The binder covers a largely helical surface of its target, a HEPN domain-containing protein from Saprospirales. Exposed leucines and an isoleucine offer hydrophobic packing, with charged and polar side chains around them and loops along the edge.

Target sequence: MHTDIMDKDRSDILYATAKELLAAAEHEDERSAEDVVTHLICTNSRLSLSNFLAGYLIRRQIPVHHPVTLARLLEQCRSLDARFDSIDLTPIHCRHEAHDKDYCLETTQVDACLRIAQQARDIVMTDTPAY

Starting binder, 91 residues: SEKEEFVEKILERAQEVADKRGVPLELLLIGLAGEFDIELNPDKVEITPEQIEALNSEIDALKEMSDNPLIQGMIDVLKAMREVLEEAEKQ

A model of the two together, with the target as the first chain:
């Protein structure tokens, strides 16, 4: 069974996008505390995470369940690969839930978002080839 | 409802962006999944100044990204969403 060429191309687009978003978040995180823009880190990390997870599923020809959420993407990834059990979305809050609590202003939440996106990158970029 | 009409307008604008950027609509919506799961659910959508401010922050976070068509499409959709929210709030 061969990976669909269109699915591979779509996965490659998602991975490239996720890598760019994560690199931007990582670069911002390296800035001095007085210069850092915390919402940039948070937003780009969340988008990076969703693009890595979706790319993983599409590459394996797994239909993405709708409505598409981070929780659903992760659940689907976990059903295929136990390495995703290490990813915990509890620190990541829905934007609406964080609305009244300054979600993107707290360093612990920003750090958690960044680390979780990095975990996803490490998993999807270290695929074990089928032998 | 007003919230259902909002979701329909956003999806229509997202299709226009997808056509303009040469990106399949499904891929564009998937790329924005982390931001859209609440706002494309009419039961949870909010039309408030705080949502417009959040969109401004998200657009700002992406402003210096490359000319990657998916990223540019995501920016375009977020800007379109802001426009629809701004119009709805004034009414």
């Amino acid at each position: 069974m061969h990976t669909d060429i269109m699915d591979k191309d779509r996965s490659d687009i998602l991975y490239a996008t996720a890598k760019e978003l994560l690199a931007a978040a990582e670069h911002e995180d390296e800035r001095s505390a007085e210069d850092v823009v915390t919402h940039l880190i948070c937003t780009n990390s969340r988008l990076s995470l969703s693009n890595f997870l979706a790319g993983y599923l599409i590459r394996r020809q797994i239909p993405v369940h709708h409505p598409v959420t981070l929780a659903r993407l992760l659940e689907q990834c976990r059903s295929l690969d136990a390495r995703f059990d290490s990813i915990d979305l509890t620190p990541i809050h829905c934007r609406h839930e964080a609305h009244d609590k300054d979600y993107c202003l707290e360093t612990t939440q920003v750090d958690a978002c960044l680390r979780i996106a990095q975990q996803a990158r490490d998993i999807v970029m270290t695929d074990t080839p089928a032998y | 409802s007003e919230k259902e009409e909002f979701v329909e307008k956003i999806l229509e604008r997202a299709q226009e962006v997808a056509d303009k950027r040469g990106v399949p609509l499904e891929l564009l919506l998937i790329g924005l999944a982390g931001e859209f799961d609440i706002e494309l659910n009419p039961d949870k959508v909010e039309i408030t100044p705080e949502q417009i401010e959040a969109l401004n922050s998200e657009i700002d976070a992406l402003k210096e990204m490359s000319d990657n068509p998916l990223i540019q499409g995501m920016i375009d959709v977020l800007k379109a969403m802001r426009e629809v929210l701004e119009e709805a709030e004034k009414q």

Every structure and outcome here is a model's prediction, untested by experiment. Each round mutates the baseline, the best binder so far, and is compared with it.

Round 1 changes G to V at position 31 and E to D at position 39. Predicted binding is reduced. The backbone hydrogen bond from binder G31 to target N51 disappears, and valine only grazes that area. The shorter aspartate loses the salt bridge to target R95 and lies against P67 instead. Either loss could matter.

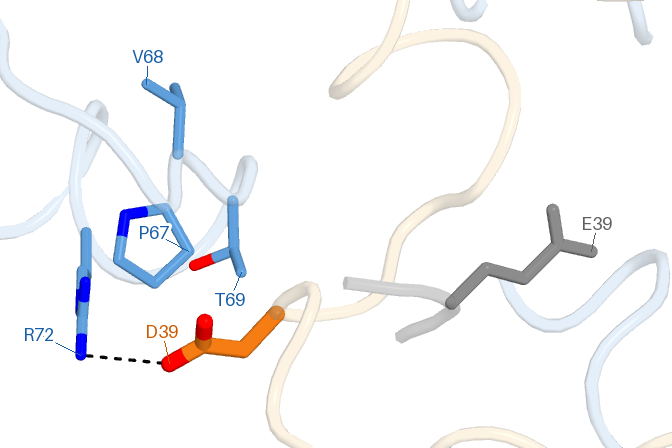
E to D at position 39 near target P67, V68, T69 and R72, with the old binder overlaid on the new pose (old side chain gray, new orange, target blue). The close-ups each come from a single predicted structure, whose polar contacts are dashed; some don't hold up in repeat predictions, and the text doesn't count them.

Round 2, L to R at position 27 with D to V at position 37, ranks better. Leucine packed against target R10, I13 and L14; arginine keeps I13 and hydrogen-bonds to T17. Position 37 gives up target T69. The binder also shifts, bringing its I30 against target S50, so the gain has no single clear source. Both mutations enter the baseline.

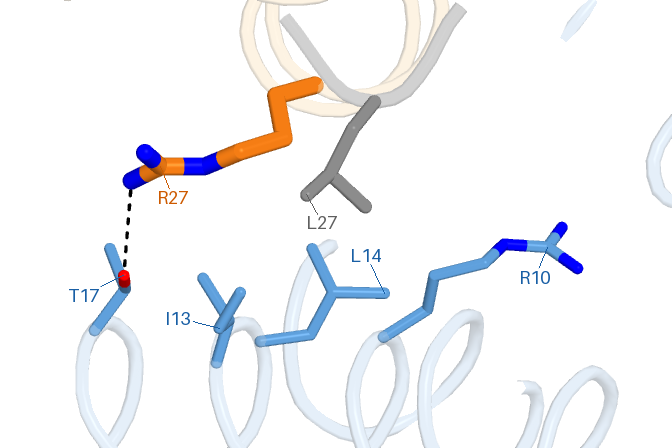
L to R at position 27, with target R10, I13, L14 and T17.

In round 3, N to F at position 41 and L to M at position 70 send computed binding sharply down. Binder N41 rested on target P67, while binder L70 had no stable contact. The model cannot place the variant reliably, which leaves the cause open.

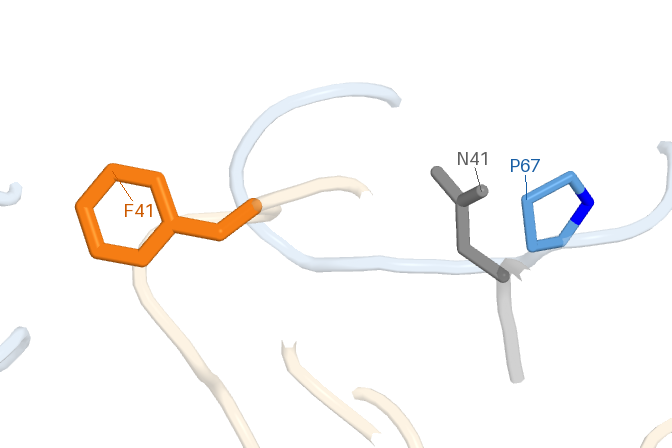
N to F at position 41 beside target P67, overlaid on the earlier pose.

Round 4 tests A to Y at position 33 alone, and predicted affinity is much lower. This loop alanine sits against target V68 and T69. With tyrosine, no dependable binding arrangement emerges, suggesting too little room for a ring.

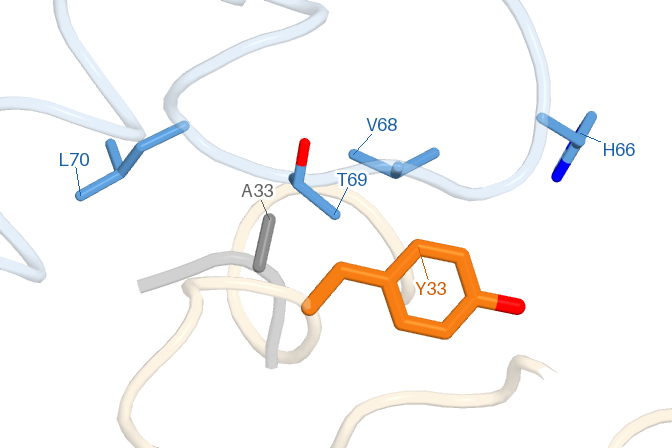
A to Y at position 33, with target H66, V68, T69 and L70.

Round 5 pairs G to A at position 31 with E to L at position 39, and the calculation disfavors it. The binder settles differently: alanine, like glycine, only brushes the area of target L47, and position 39 trades packing on target T69 for a glancing touch of H66. Neither seems to gain useful hydrophobic contact.

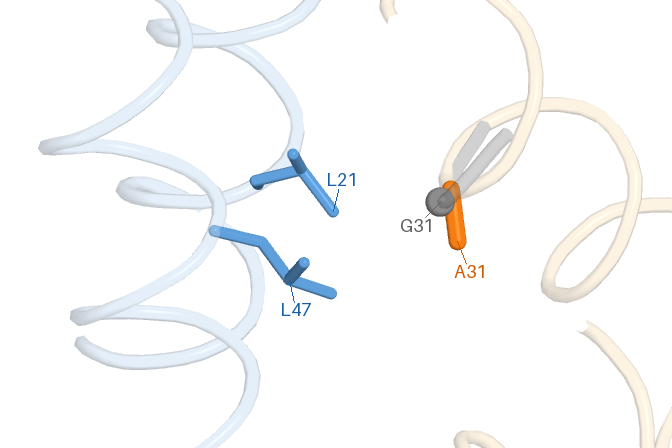
G to A at position 31 near target L21 and L47, with the old binder overlaid on the new pose.

Round 6 brings G to W at position 34 and E to R at position 64. The pair ranks far worse. Binder G34 hydrogen-bonds through its backbone to target R46, whereas E64 hardly reaches the target. The variant's placement is uncertain, plausibly because tryptophan obstructs that close backbone approach.

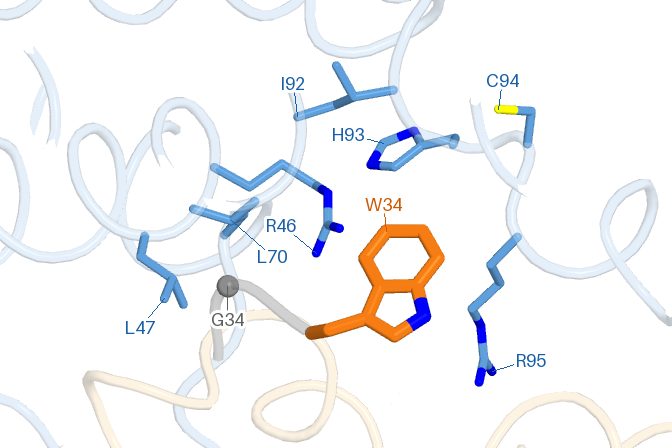
G to W at position 34 near target R46, L47 and L70, overlaid on the earlier pose.

With R to Q at position 27 and G to R at position 31, round 7 greatly reduces predicted binding. Binder R27 engaged target I13 and T17, and G31 lay just beside target L47 and S50. No reliable complex results. Position 31 may lack room for arginine, though the glutamine could also contribute.

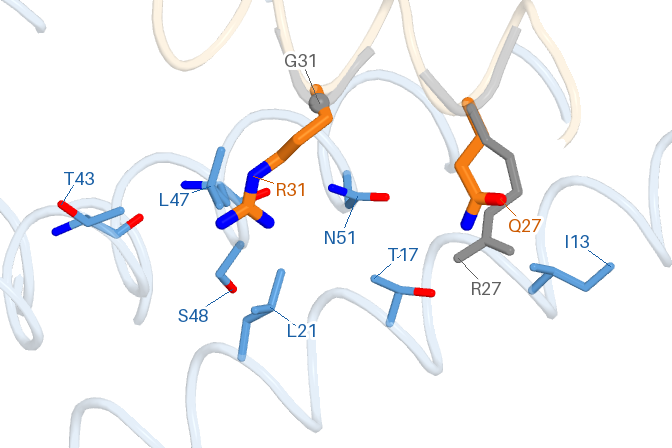
R to Q at position 27 and G to R at position 31 near target I13, T17, L47 and N51, overlaid on the earlier pose.

Round 8 changes only E to S at position 35, and predicted binding is improved. Glutamate formed a salt bridge with target R46 and packed on L47; serine instead makes a backbone hydrogen bond to R46. A smaller residue may let this loop sit more comfortably, outweighing the lost charge pair. S35 joins the baseline.

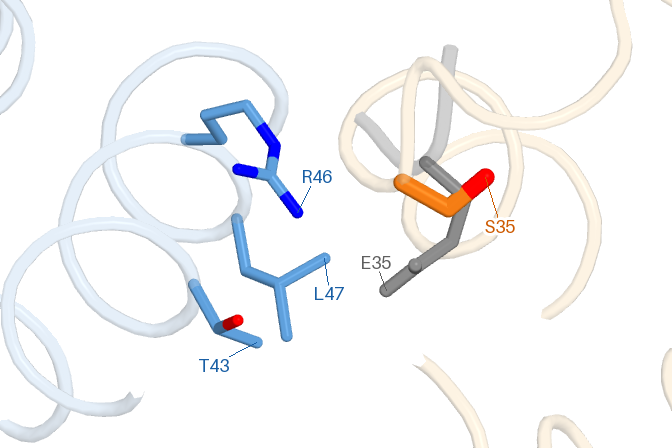
E to S at position 35, with target T43, R46 and L47.

Round 9 combines A to Y at position 33 with F to Y at position 36, and is strongly disfavored by the calculation. Binder A33 packed on target V68 and T69, and F36 on target L70, I92 and H93. The model finds no trustworthy fit. Since Y33 was damaging alone, little can be inferred about the added hydroxyl at 36.

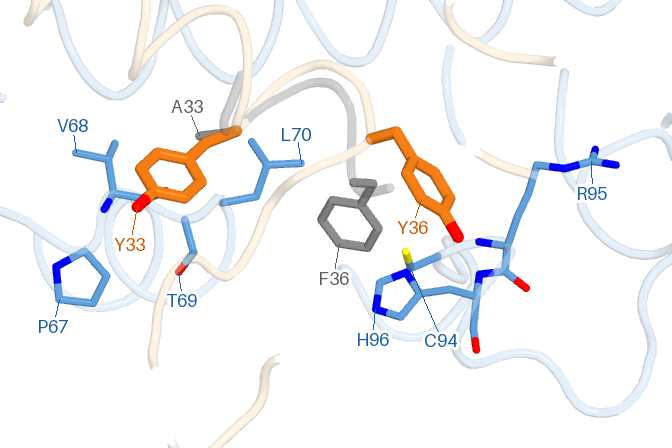
A to Y at position 33 and F to Y at position 36 near target V68, T69, L70 and R95, overlaid on the earlier pose.

Round 10 repeats A to Y at position 33, now alongside S35. Computed binding falls steeply. Alanine's fit against target V68 and T69 again gives way to an uncertain complex, so the nearby serine apparently makes no room for tyrosine.

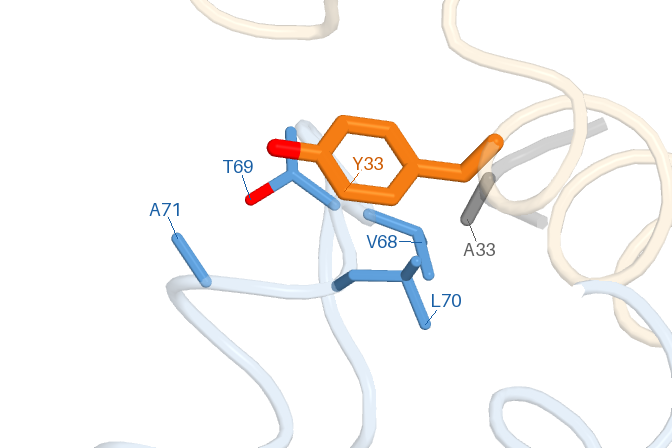
A to Y at position 33 near target V68, T69 and L70, overlaid on the earlier pose.

For round 11, A to M at position 33 and S to D at position 57 give much lower predicted affinity. Binder S57 only skimmed target H39 and R95, and the variant has no secure placement. Even flexible methionine may be too large beside target V68 and T69, although the aspartate's effect cannot be separated.

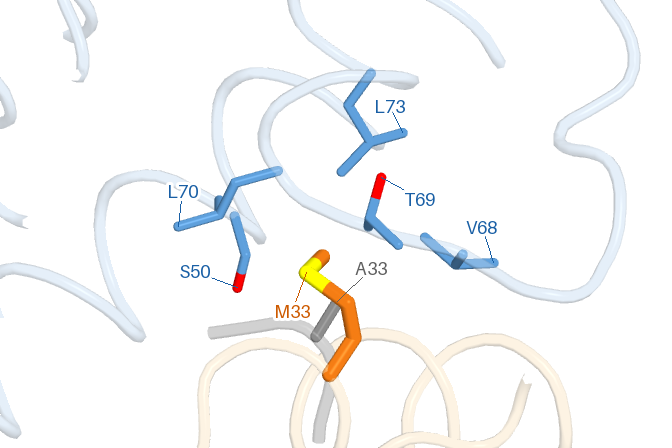
A to M at position 33, with target S50, V68, T69 and L70.

Round 12 makes S to E at position 35 and S to F at position 66, and ranks far worse. Glutamate restores the salt bridge to target R46 in place of the backbone bond, and binder E39 loses target T69. Neither residue at 66 holds a lasting contact. The direction agrees with round 8, but the contacts do not explain so large a drop.

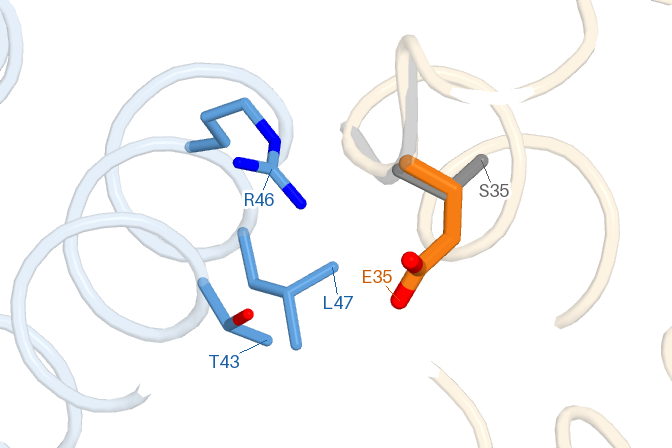
S to E at position 35, with target T43, R46 and L47.

In round 13, E to S at position 26 and G to D at position 34 reduce predicted binding severely. The new pose is unreliable. Serine cannot reproduce binder E26's salt bridge to target R10, and aspartate, despite its complementary charge, may crowd the backbone bond to target R46.

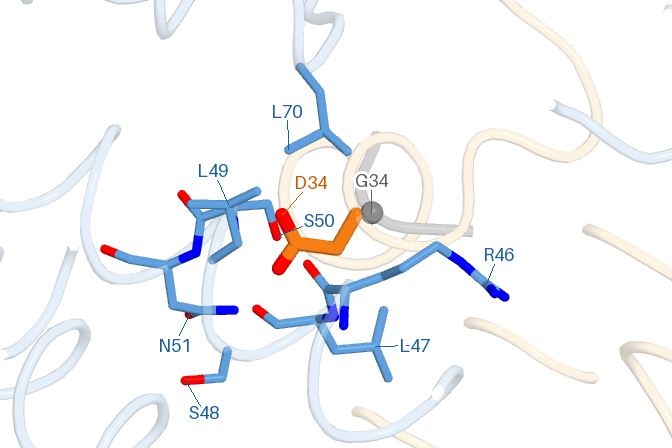
G to D at position 34 near target R46, L47 and S50, overlaid on the earlier pose.

Round 14 introduces A to V at position 54 and L to F at position 70. The calculation strongly disfavors them. Binder A54 packed on target R95, while binder L70 had no persistent partner. Added bulk might disturb either helix, but without a credible complex the cause is unresolved.

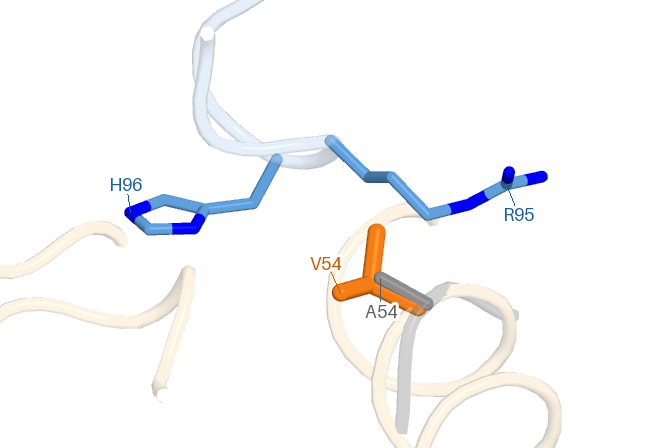
A to V at position 54 near target R95 and H96, overlaid on the earlier pose.

Round 15 tries E to W at position 58 alone, and computed binding goes far down. This helical glutamate formed a salt bridge with target R46. Tryptophan removes the charge and adds bulk, either of which could explain why the binder no longer docks convincingly.

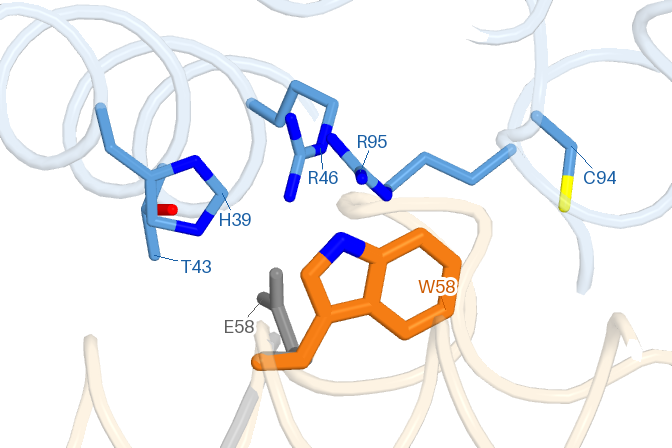
E to W at position 58 near target T43, R46 and R95, overlaid on the earlier pose.

Round 16, L to Y at position 11 with G to K at position 34, ranks much worse. Binder L11 lay against target H66, and G34 bonded to target R46. The variant's position is poorly defined; lysine may both crowd the loop and repel that arginine.

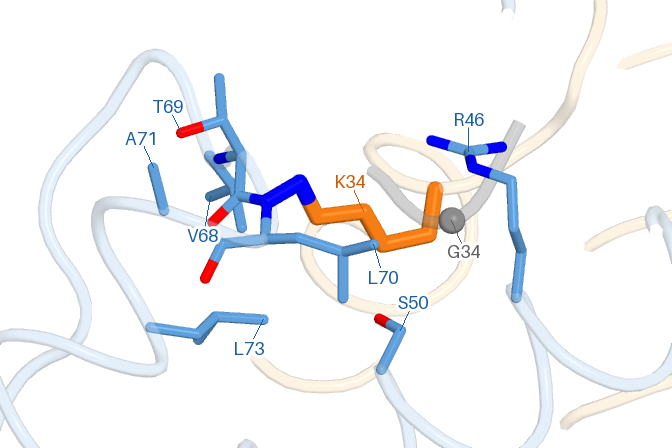
G to K at position 34, with target R46, S50, V68 and L70.

In round 17, G to W at position 34 accompanies A to N at position 61. Predicted affinity is far lower. Binder A61 nestled against target T43, so both mutations enlarge small contact residues, and no dependable pose remains. Every replacement of G34 so far has fared badly, though always with a second mutation.

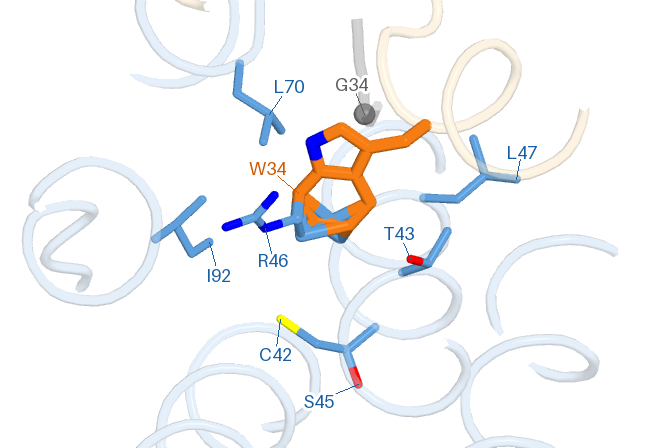
G to W at position 34, with target T43, R46, L47 and L70.

Round 18 changes I to S at position 38 and E to Y at position 46, greatly reducing predicted binding. Binder I38 only grazed target H96, and binder E46 had no steady partner. These contacts do not explain why the model cannot settle on a complex.

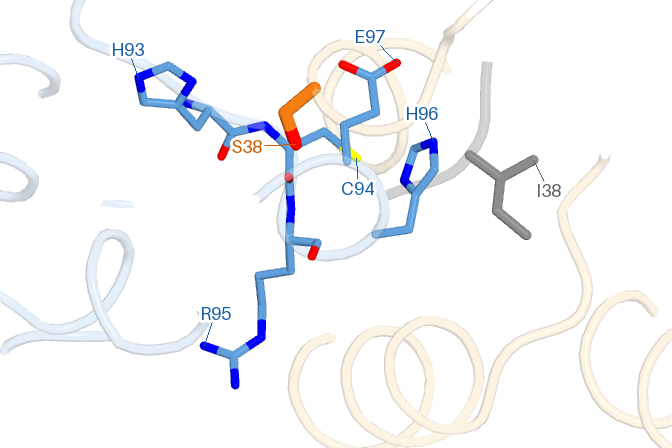
I to S at position 38 near target C94, R95 and H96, overlaid on the earlier pose.

Round 19 makes R to L at position 27 and E to Y at position 64, and computed binding goes up. Leucine gives up the hydrogen bond to target T17 but packs on both I13 and L14. Position 64 loses target L40. The binder shifts, with its G31 and G34 gaining backbone bonds to target N51 and S50, respectively. Neither mutation can be credited alone, and both are kept.

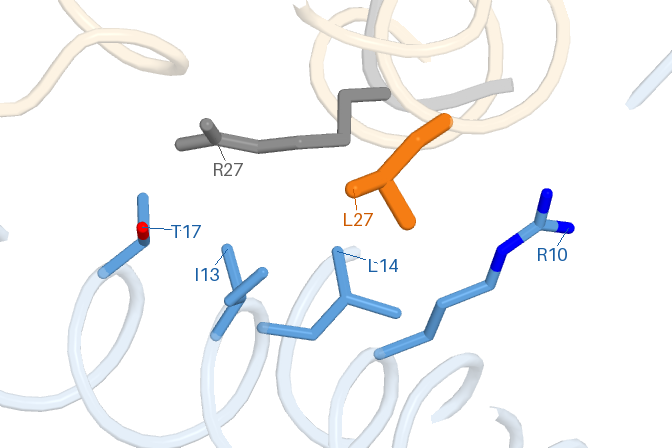
R to L at position 27, with target R10, I13, L14 and T17.

This design is the overall best, ranking far better than the start, with a confidently modelled interface. Its net mutations are E to S at position 35, D to V at position 37 and E to Y at position 64.

Final binder: SEKEEFVEKILERAQEVADKRGVPLELLLIGLAGSFVIELNPDKVEITPEQIEALNSEIDALKYMSDNPLIQGMIDVLKAMREVLEEAEKQ

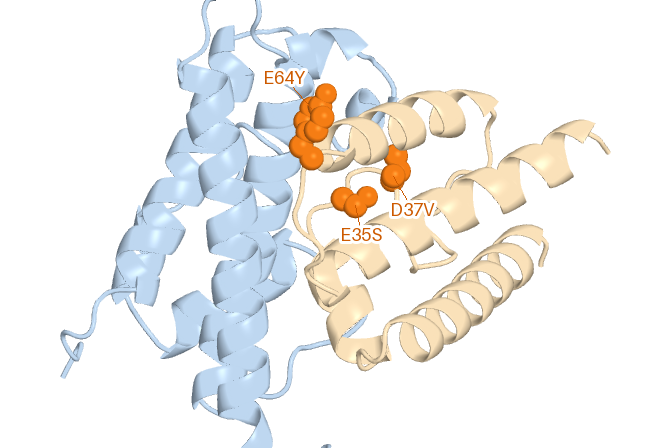
The whole final complex, target pale blue and binder pale orange, with side chains that differ from the start as orange spheres.

The predictions favor a binder that approaches closely through small residues. Its G31 and G34 make backbone bonds to target N51, R46 and S50, A33 fits against target V68 and T69, and serine is preferred to glutamate at 35. Hydrophobic side chains cover the exposed patches: binder L27, I30 and L70 around target I13 and L14, and binder L62 and M74 on target L47. Binder F36 packs on target R46, R95 and Y103, and A61 on target T43.

Acidic binder residues meet the target's positive charges, E26 with R10, E39 with R95, E53 with K101 and E58 with R46, while binder S66 and N68 hydrogen-bond to target E20 and T17. Many of these contacts were never tested individually. The clearest things to avoid are tyrosine at 33 and tryptophan at 58; paired mutations also argue against adding a side chain at 31 or 34.